Client: My target is a bacterial mercuric resistance operon regulatory protein, and I have a 66-residue minibinder.

Target sequence: MRSSEVATQSGVNVQTLRYYERRGLLEEPPRSGSGYRAYPADAVAVVRFIKRAQEHGFTLDEIEELLHLADGGPDDCVAARELAAAKMAHLAEKIADLQRMQRSLAELVTTCDLPRADRCCPLIQTLHDEGETR

Starting design: SPRWMRILLRNPGLMSRFMRVLAAVRAGRDDDEDSDDIIDDLLAEAEQLFDEEDILEMLRFLNRAA

Predicted starting complex, target first:
Amino acid sequence: MRSSEVATQSGVNVQTLRYYERRGLLEEPPRSGSGYRAYPADAVAVVRFIKRAQEHGFTLDEIEELLHLADGGPDDCVAARELAAAKMAHLAEKIADLQRMQRSLAELVTTCDLPRADRCCPLIQTLHDEGETR
Amino acid sequence: SPRWMRILLRNPGLMSRFMRVLAAVRAGRDDDEDSDDIIDDLLAEAEQLFDEEDILEMLRFLNRAA
Repeated sequence: MRSSEVATQSGVNVQTLRYYERRGLLEEPPRSGSGYRAYPADAVAVVRFIKRAQEHGFTLDEIEELLHLADGGPDDCVAARELAAAKMAHLAEKIADLQRMQRSLAELVTTCDLPRADRCCPLIQTLHDEGETR
Repeated sequence: SPRWMRILLRNPGLMSRFMRVLAAVRAGRDDDEDSDDIIDDLLAEAEQLFDEEDILEMLRFLNRAA
């Protein structure tokens, strides 16, 4: 497969494929007789894996580790589980933070449920007053 | 302005390589053999001056410029 075909099917660009090669996440493909990169058919699956792992908050260094562990036996499965568990704990902290933010906004929205005849929204007023705080 | 753009502005060689890749992207020629060397040249220099997040932001910009 050509670079543009892999990029299109993986939802990345050609420059990102080249960066993944340089980082060692994707093997450099052989060149065709015409000199273009000839990616193996499984390259799309590898790039999609890298994309999904980035979406789950893994760094490229962590993704490199996951790719090596995926090729190993049962002992490497334990290491992959430990890496995933650490990431789950980090995500739980982020979720708790987002829930605190959501509750804070819900309280502001509740103050805006009052009848609005002849008055400004309390949220807008609060933001306006913050600009004048001394 | 993004940190990766400020670094580009301070580094004429890196800016030149970026503009060549950007021109190839806008022309739809970023996947041909002539573009291989300019892409590798950009990435090799960017790896010396950018951290990973700066590189990923630059790559996202190039993707949107197509």

How does it sit?

Consultant: Mainly through its third and fourth helices. Binder Ile39, Leu43, Ile55, Leu56 and Leu59 cover a target helix bearing Gln15, Arg18, Tyr19 and Arg22. Around them, binder Asp36, Asp40, Glu47 and Glu52 form salt bridges with target arginines. All structures and binding effects here are computed predictions, not laboratory measurements.

Client: What does Glu33→Thr + Leu43→Gln + Glu52→Leu + Leu59→Ser do to the binder?

Consultant: Computed binding goes down sharply, and no reliable pose emerges. Both original leucines lay against target Tyr19, while binder Glu52 paired with target Arg23. Making the central patch polar while removing a salt bridge probably hurts, though the individual effects can't be separated.

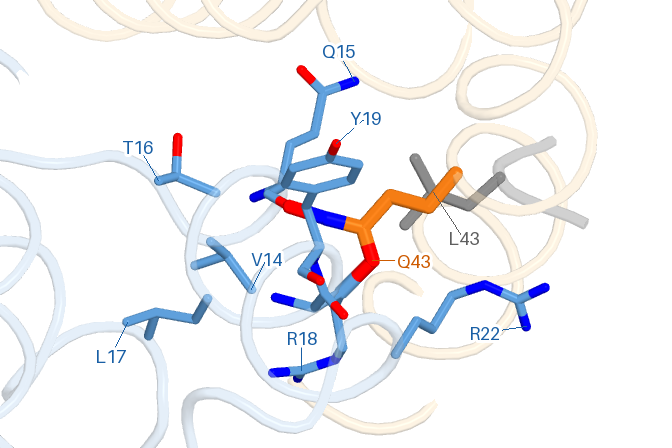
Leu43→Gln near target Arg18, Tyr19 and Arg22, with the old side chain gray, the new one orange and target residues blue. Here and below, any dashes link polar atoms that lie close in one sampled model; the text follows the consensus of the predictions, so the two can differ.

Client: How about Glu33→Asp?

Consultant: Computed binding holds about level. The glutamate only grazed target Ser34 and Gly35; the shorter aspartate keeps the charge and rests against target Tyr36, without evident benefit. The starting design remains the current lead.

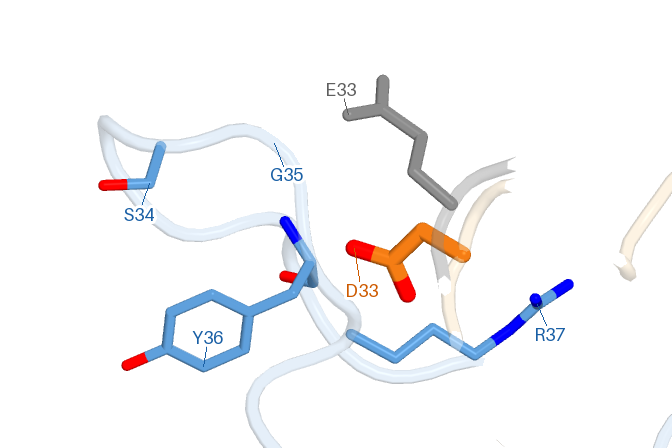
Glu33→Asp beside target Ser34, Gly35, Tyr36 and Arg37.

Client: And Ile39→Trp?

Consultant: Predicted stability is essentially unchanged, so the mutation isn't kept. Like isoleucine, tryptophan contacts target Gln15 and Arg18, and it adds a hydrogen bond to the Gln15 backbone. Losses elsewhere may cancel that gain: binder Asp30 gives up its hydrogen bond to target Gln15, and binder Leu43 loses contact with target Arg18 and Tyr19.

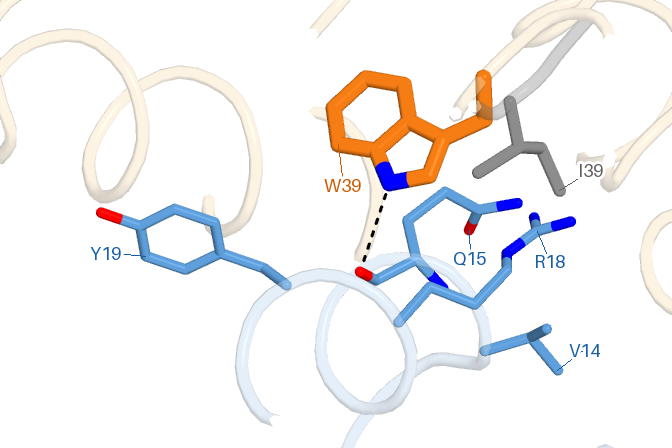
Ile39→Trp with target Gln15, Arg18 and Tyr19.

Client: What happens with Asn63→Lys?

Consultant: It is predicted to stabilize the complex, making this design the current lead. The asparagine, in helix 4, touched target Asn13. Lysine keeps that contact, adds target Val12 and hydrogen-bonds to the backbone of target Gly11. Its length probably lets it reach further along this loop.

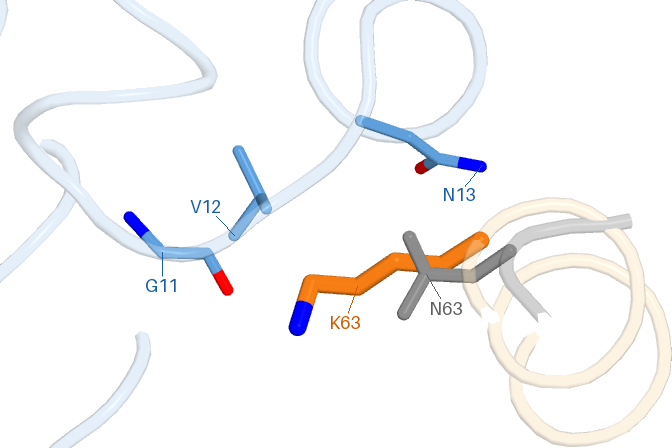
Asn63→Lys alongside target Gly11, Val12 and Asn13.

Client: On that background, Asp36→Tyr + Asp40→Gln + Leu43→Val + Leu62→Tyr?

Consultant: Computed binding falls steeply, leaving no trustworthy pose. The aspartates formed salt bridges with target Arg18, Arg22, Arg31 and Arg37 between them, and neither replacement is charged. That is a plausible cause, but binder Leu43 also shrinks beside target Tyr19, and the peripheral binder Leu62 grows.

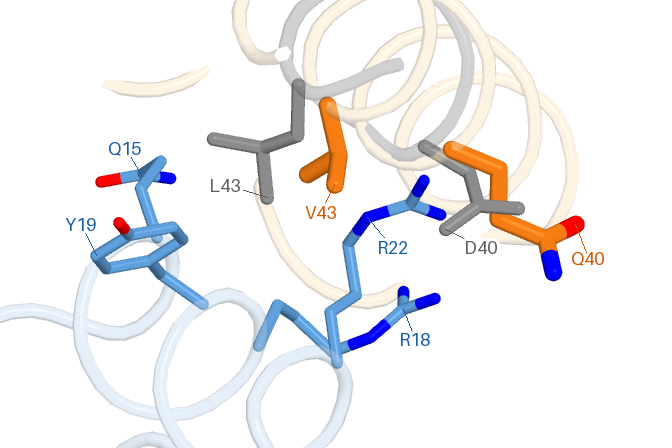
Leu43→Val + Asp40→Gln laid onto the earlier pose, near target Arg18, Tyr19 and Arg22.

Client: What about Ile39→His?

Consultant: This is predicted to destabilize the complex greatly. Histidine keeps contact with target Gln15 but loses target Arg18. Binder Glu47, Leu59 and Lys63 also lose target Tyr19, Thr16 and Val12, respectively, although binder Asp31 gains a hydrogen bond to target Ser3. Since tryptophan is tolerated, bulk alone is an unlikely cause; poorer packing against that arginine may matter more.

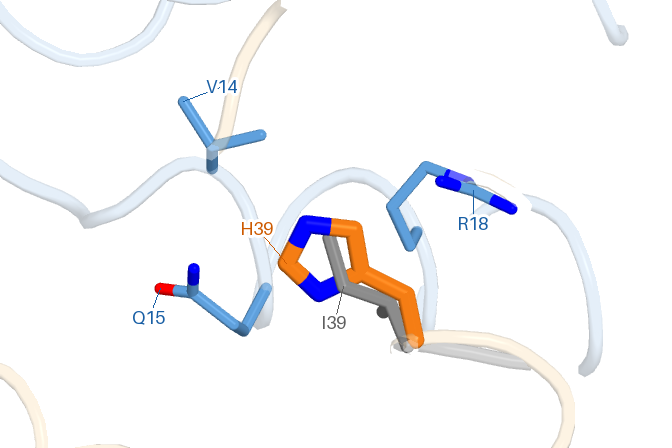
Ile39→His next to target Val14, Gln15 and Arg18.

Client: How does Ile55→Tyr fare?

Consultant: Computed binding goes down. Either side chain meets target Tyr19 from helix 4, but the surroundings shift. Binder Val21, Leu43 and Glu47 lose target Gln15, Arg22 and Tyr19, respectively, while binder Leu62 picks up target Gln15. The larger ring may disturb how the helices settle.

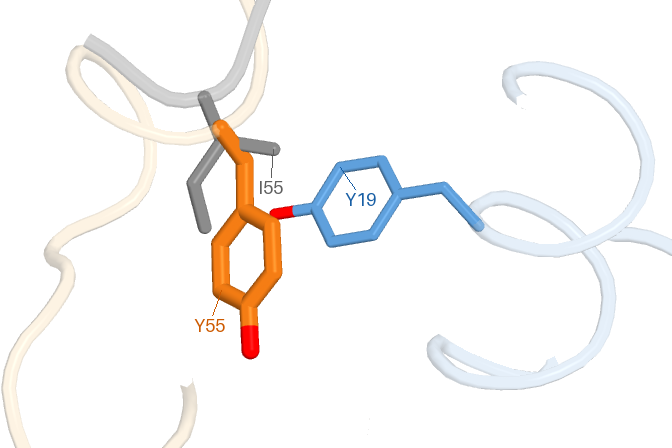
Ile55→Tyr beside target Tyr19.

Client: And Glu33→Tyr + Asp36→Tyr + Glu47→Trp + Leu59→Trp?

Consultant: Strong destabilization is predicted, with no dependable pose. Binder Asp36 paired with target Arg18, Arg31 and Arg37, binder Glu47 with target Arg22, and binder Leu59 fitted against target Gln15, Thr16 and Tyr19. The aromatics remove negative charge and may also crowd the interface.

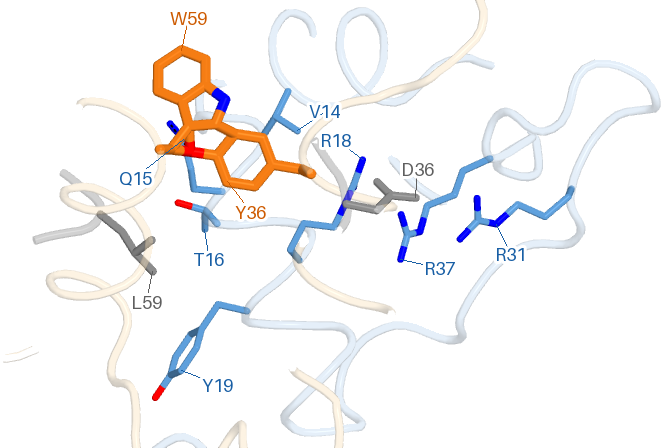
Asp36→Tyr + Leu59→Trp with target Gln15, Arg18, Tyr19, Arg31 and Arg37.

Client: What comes of Asp30→Asn + Glu33→Asp + Asp36→Glu + Ile39→Val?

Consultant: Computed binding drops a long way, and the binder's placement becomes uncertain. Glu33→Asp makes little difference alone, which points to the other mutations or the combination. Chemically similar replacements could still upset binder Asp36's salt bridges, or the contacts of binder Asp30 and Ile39 with target Gln15.

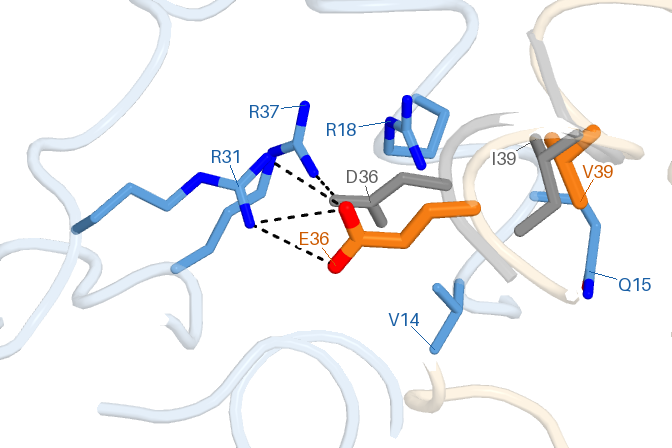
Asp36→Glu + Ile39→Val near target Gln15, Arg18, Arg31 and Arg37.

Client: What does Ile55→Leu do?

Consultant: It leaves computed binding about the same, and the current lead stands. Leucine lies against target Tyr19 as isoleucine did. Together with the tyrosine result, this suggests the position suits a medium-sized aliphatic side chain.

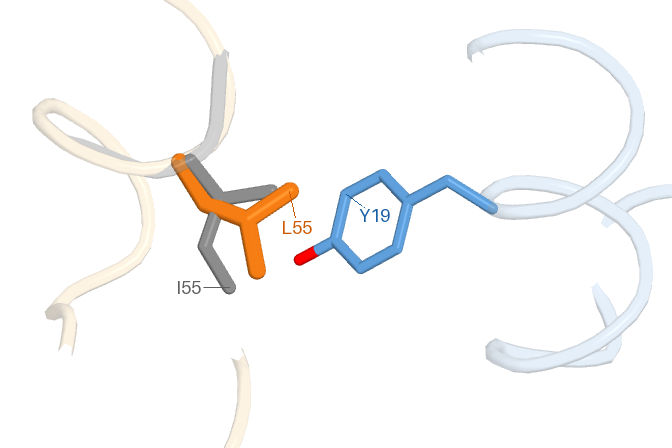
Ile55→Leu beside target Tyr19.

Client: And Leu9→Gln?

Consultant: Computed binding goes up, so Gln9 joins Lys63 in the current lead. Neither side chain at this helix 1 position touches the target consistently, so the contacts don't explain the gain.

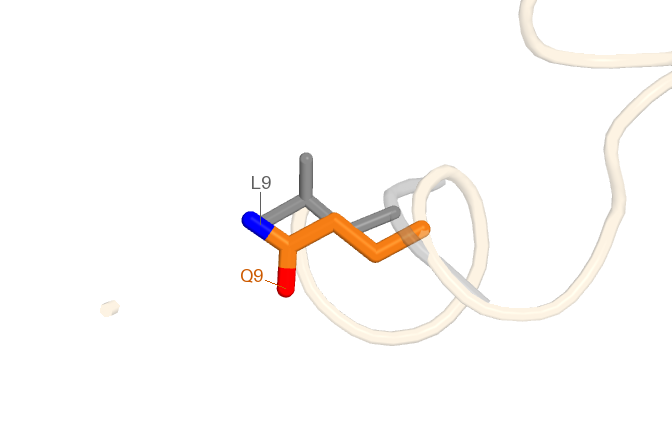
Leu9→Gln, with no target residue close enough to draw.

Client: From there, Leu43→Glu?

Consultant: That single mutation is predicted to destabilize the complex severely, and no convincing pose remains. The leucine sat among target Arg18, Tyr19 and Arg22. An acid might seem attractive near arginines, but this spot apparently needs nonpolar packing against their carbon chains and the tyrosine ring.

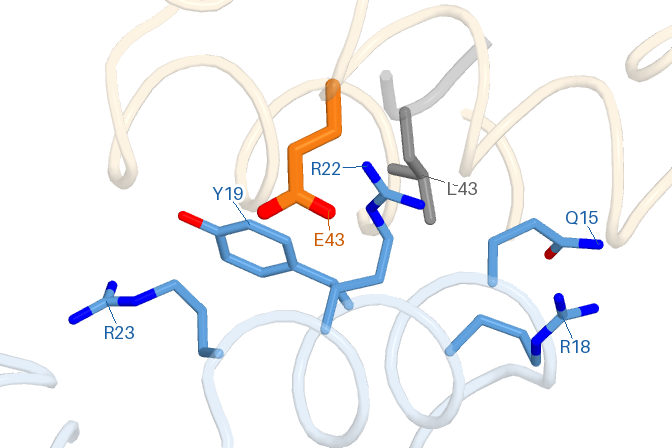
Leu43→Glu laid onto the earlier pose, among target Arg18, Tyr19 and Arg22.

Client: How about Glu33→His + Asp36→Lys + Leu62→Arg + Lys63→Asp?

Consultant: Computed binding plunges, without a reliable pose. Binder positions 33 and 62 only brushed the target, but Asp36→Lys puts a positive charge where an acid met target Arg18, Arg31 and Arg37. Repulsion there is a likely contributor, as is losing binder Lys63's reach to target Gly11.

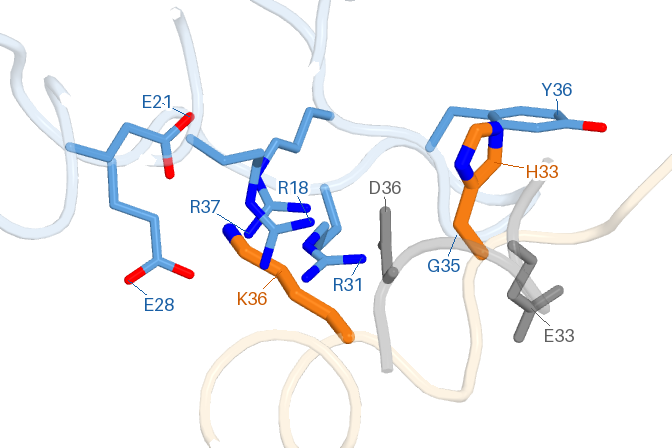
Asp36→Lys + Glu33→His laid onto the earlier pose, near target Arg18, Arg31, Tyr36 and Arg37.

Client: What of Asp31→Gly + Ile39→Tyr + Leu43→Phe + Leu59→Gln?

Consultant: The complex is predicted to be much less stable, and its arrangement is unresolved. Binder Asp31 formed a salt bridge with target Arg2 and hydrogen-bonded to target Ser4. Glycine removes that side chain, while the other mutations add bulk or polarity against the target helix. Any of these could contribute.

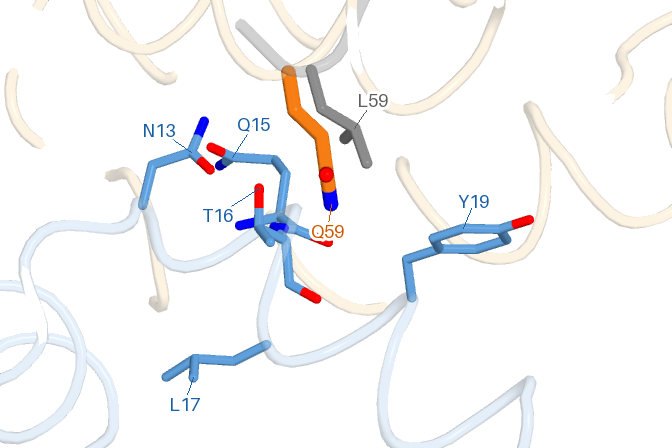
Leu59→Gln laid onto the earlier pose, by target Asn13, Gln15, Thr16 and Tyr19.

Client: And Asp30→Ser + Ser35→Gly + Ile39→Thr + Leu56→Met?

Consultant: Together they are predicted to stabilize the complex, and all enter the current lead. Binder Thr39 retains contact with target Gln15 and Arg18, and binder Met56 with target Tyr19. Binder Ser30 loses the aspartate's hydrogen bond to target Gln15, binder Asp31 loses target Ser3, and binder position 35 has no lasting contact either way. These contacts don't account for the gain, and no single mutation can take the credit.

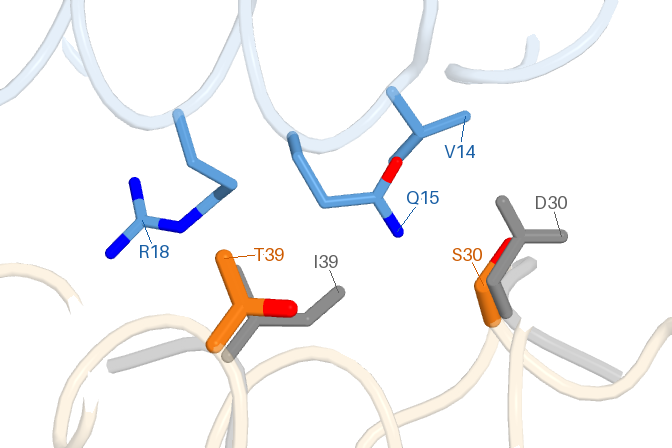
Ile39→Thr + Asp30→Ser with target Val14, Gln15 and Arg18.

Client: What happens with Leu59→Pro?

Consultant: Computed binding goes down drastically, with no credible pose. The leucine nestled against target Gln15, Thr16 and Tyr19, and its backbone hydrogen-bonded to target Asn13. Proline probably sacrifices that packing and distorts helix 4.

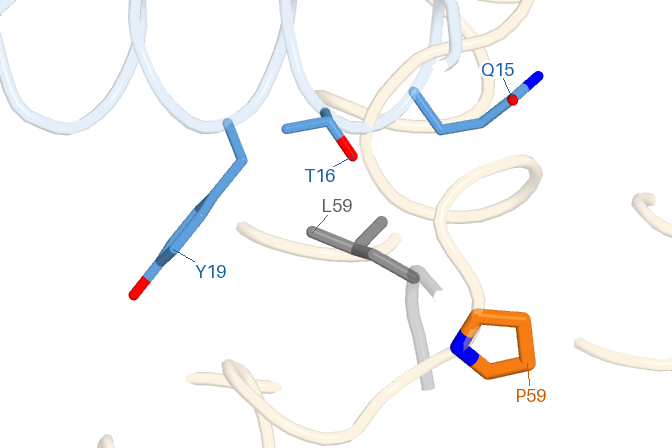
Leu59→Pro laid onto the earlier pose, facing target Gln15, Thr16 and Tyr19.

Client: Which design is best overall?

Consultant: The one carrying Leu9→Gln + Asp30→Ser + Ser35→Gly + Ile39→Thr + Leu56→Met + Asn63→Lys. Its computed binding is far above the starting design's, and its interface is confidently predicted.

Final sequence: SPRWMRILQRNPGLMSRFMRVLAAVRAGRSDDEDGDDITDDLLAEAEQLFDEEDIMEMLRFLKRAA

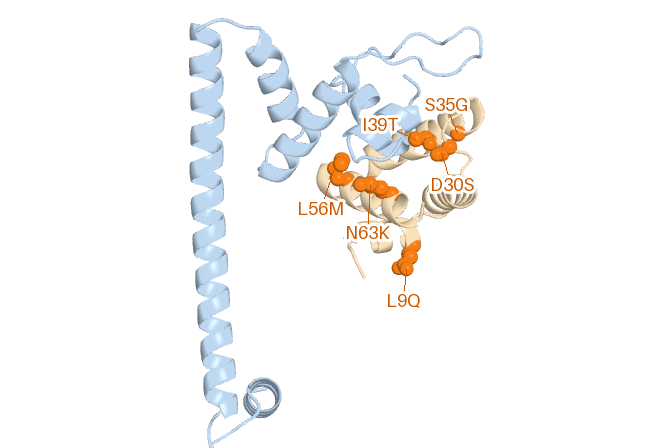
The final complex, with the target pale blue, the binder pale orange and side chains that differ from the start as orange spheres.

Client: So what does this target want from a binder?

Consultant: The predictions favor a nonpolar patch over target Tyr19: leucine at binder positions 43 and 59, isoleucine or leucine at 55, and methionine or leucine at 56. Binder position 39 seems to need contact with both target Gln15 and Arg18, which isoleucine, threonine and tryptophan provide.

Around that patch, they favor acids facing arginines: binder Asp36 with target Arg31 and Arg37, and binder Asp40, Glu47 and Glu52 with target Arg18, Arg22 and Arg23, respectively. Those acids change only in combinations, so their individual worth is uncertain. At the edges, binder Asp31 hydrogen-bonds to target Ser4, and binder Lys63 reaches the backbone of target Gly11, helping despite the nearby positive charge of target Lys51.

In the binder, the predictions argue against glutamate at 43, proline at 59, histidine at 39 and tyrosine at 55, and, more tentatively, against stripping away the acids that meet the target's arginines.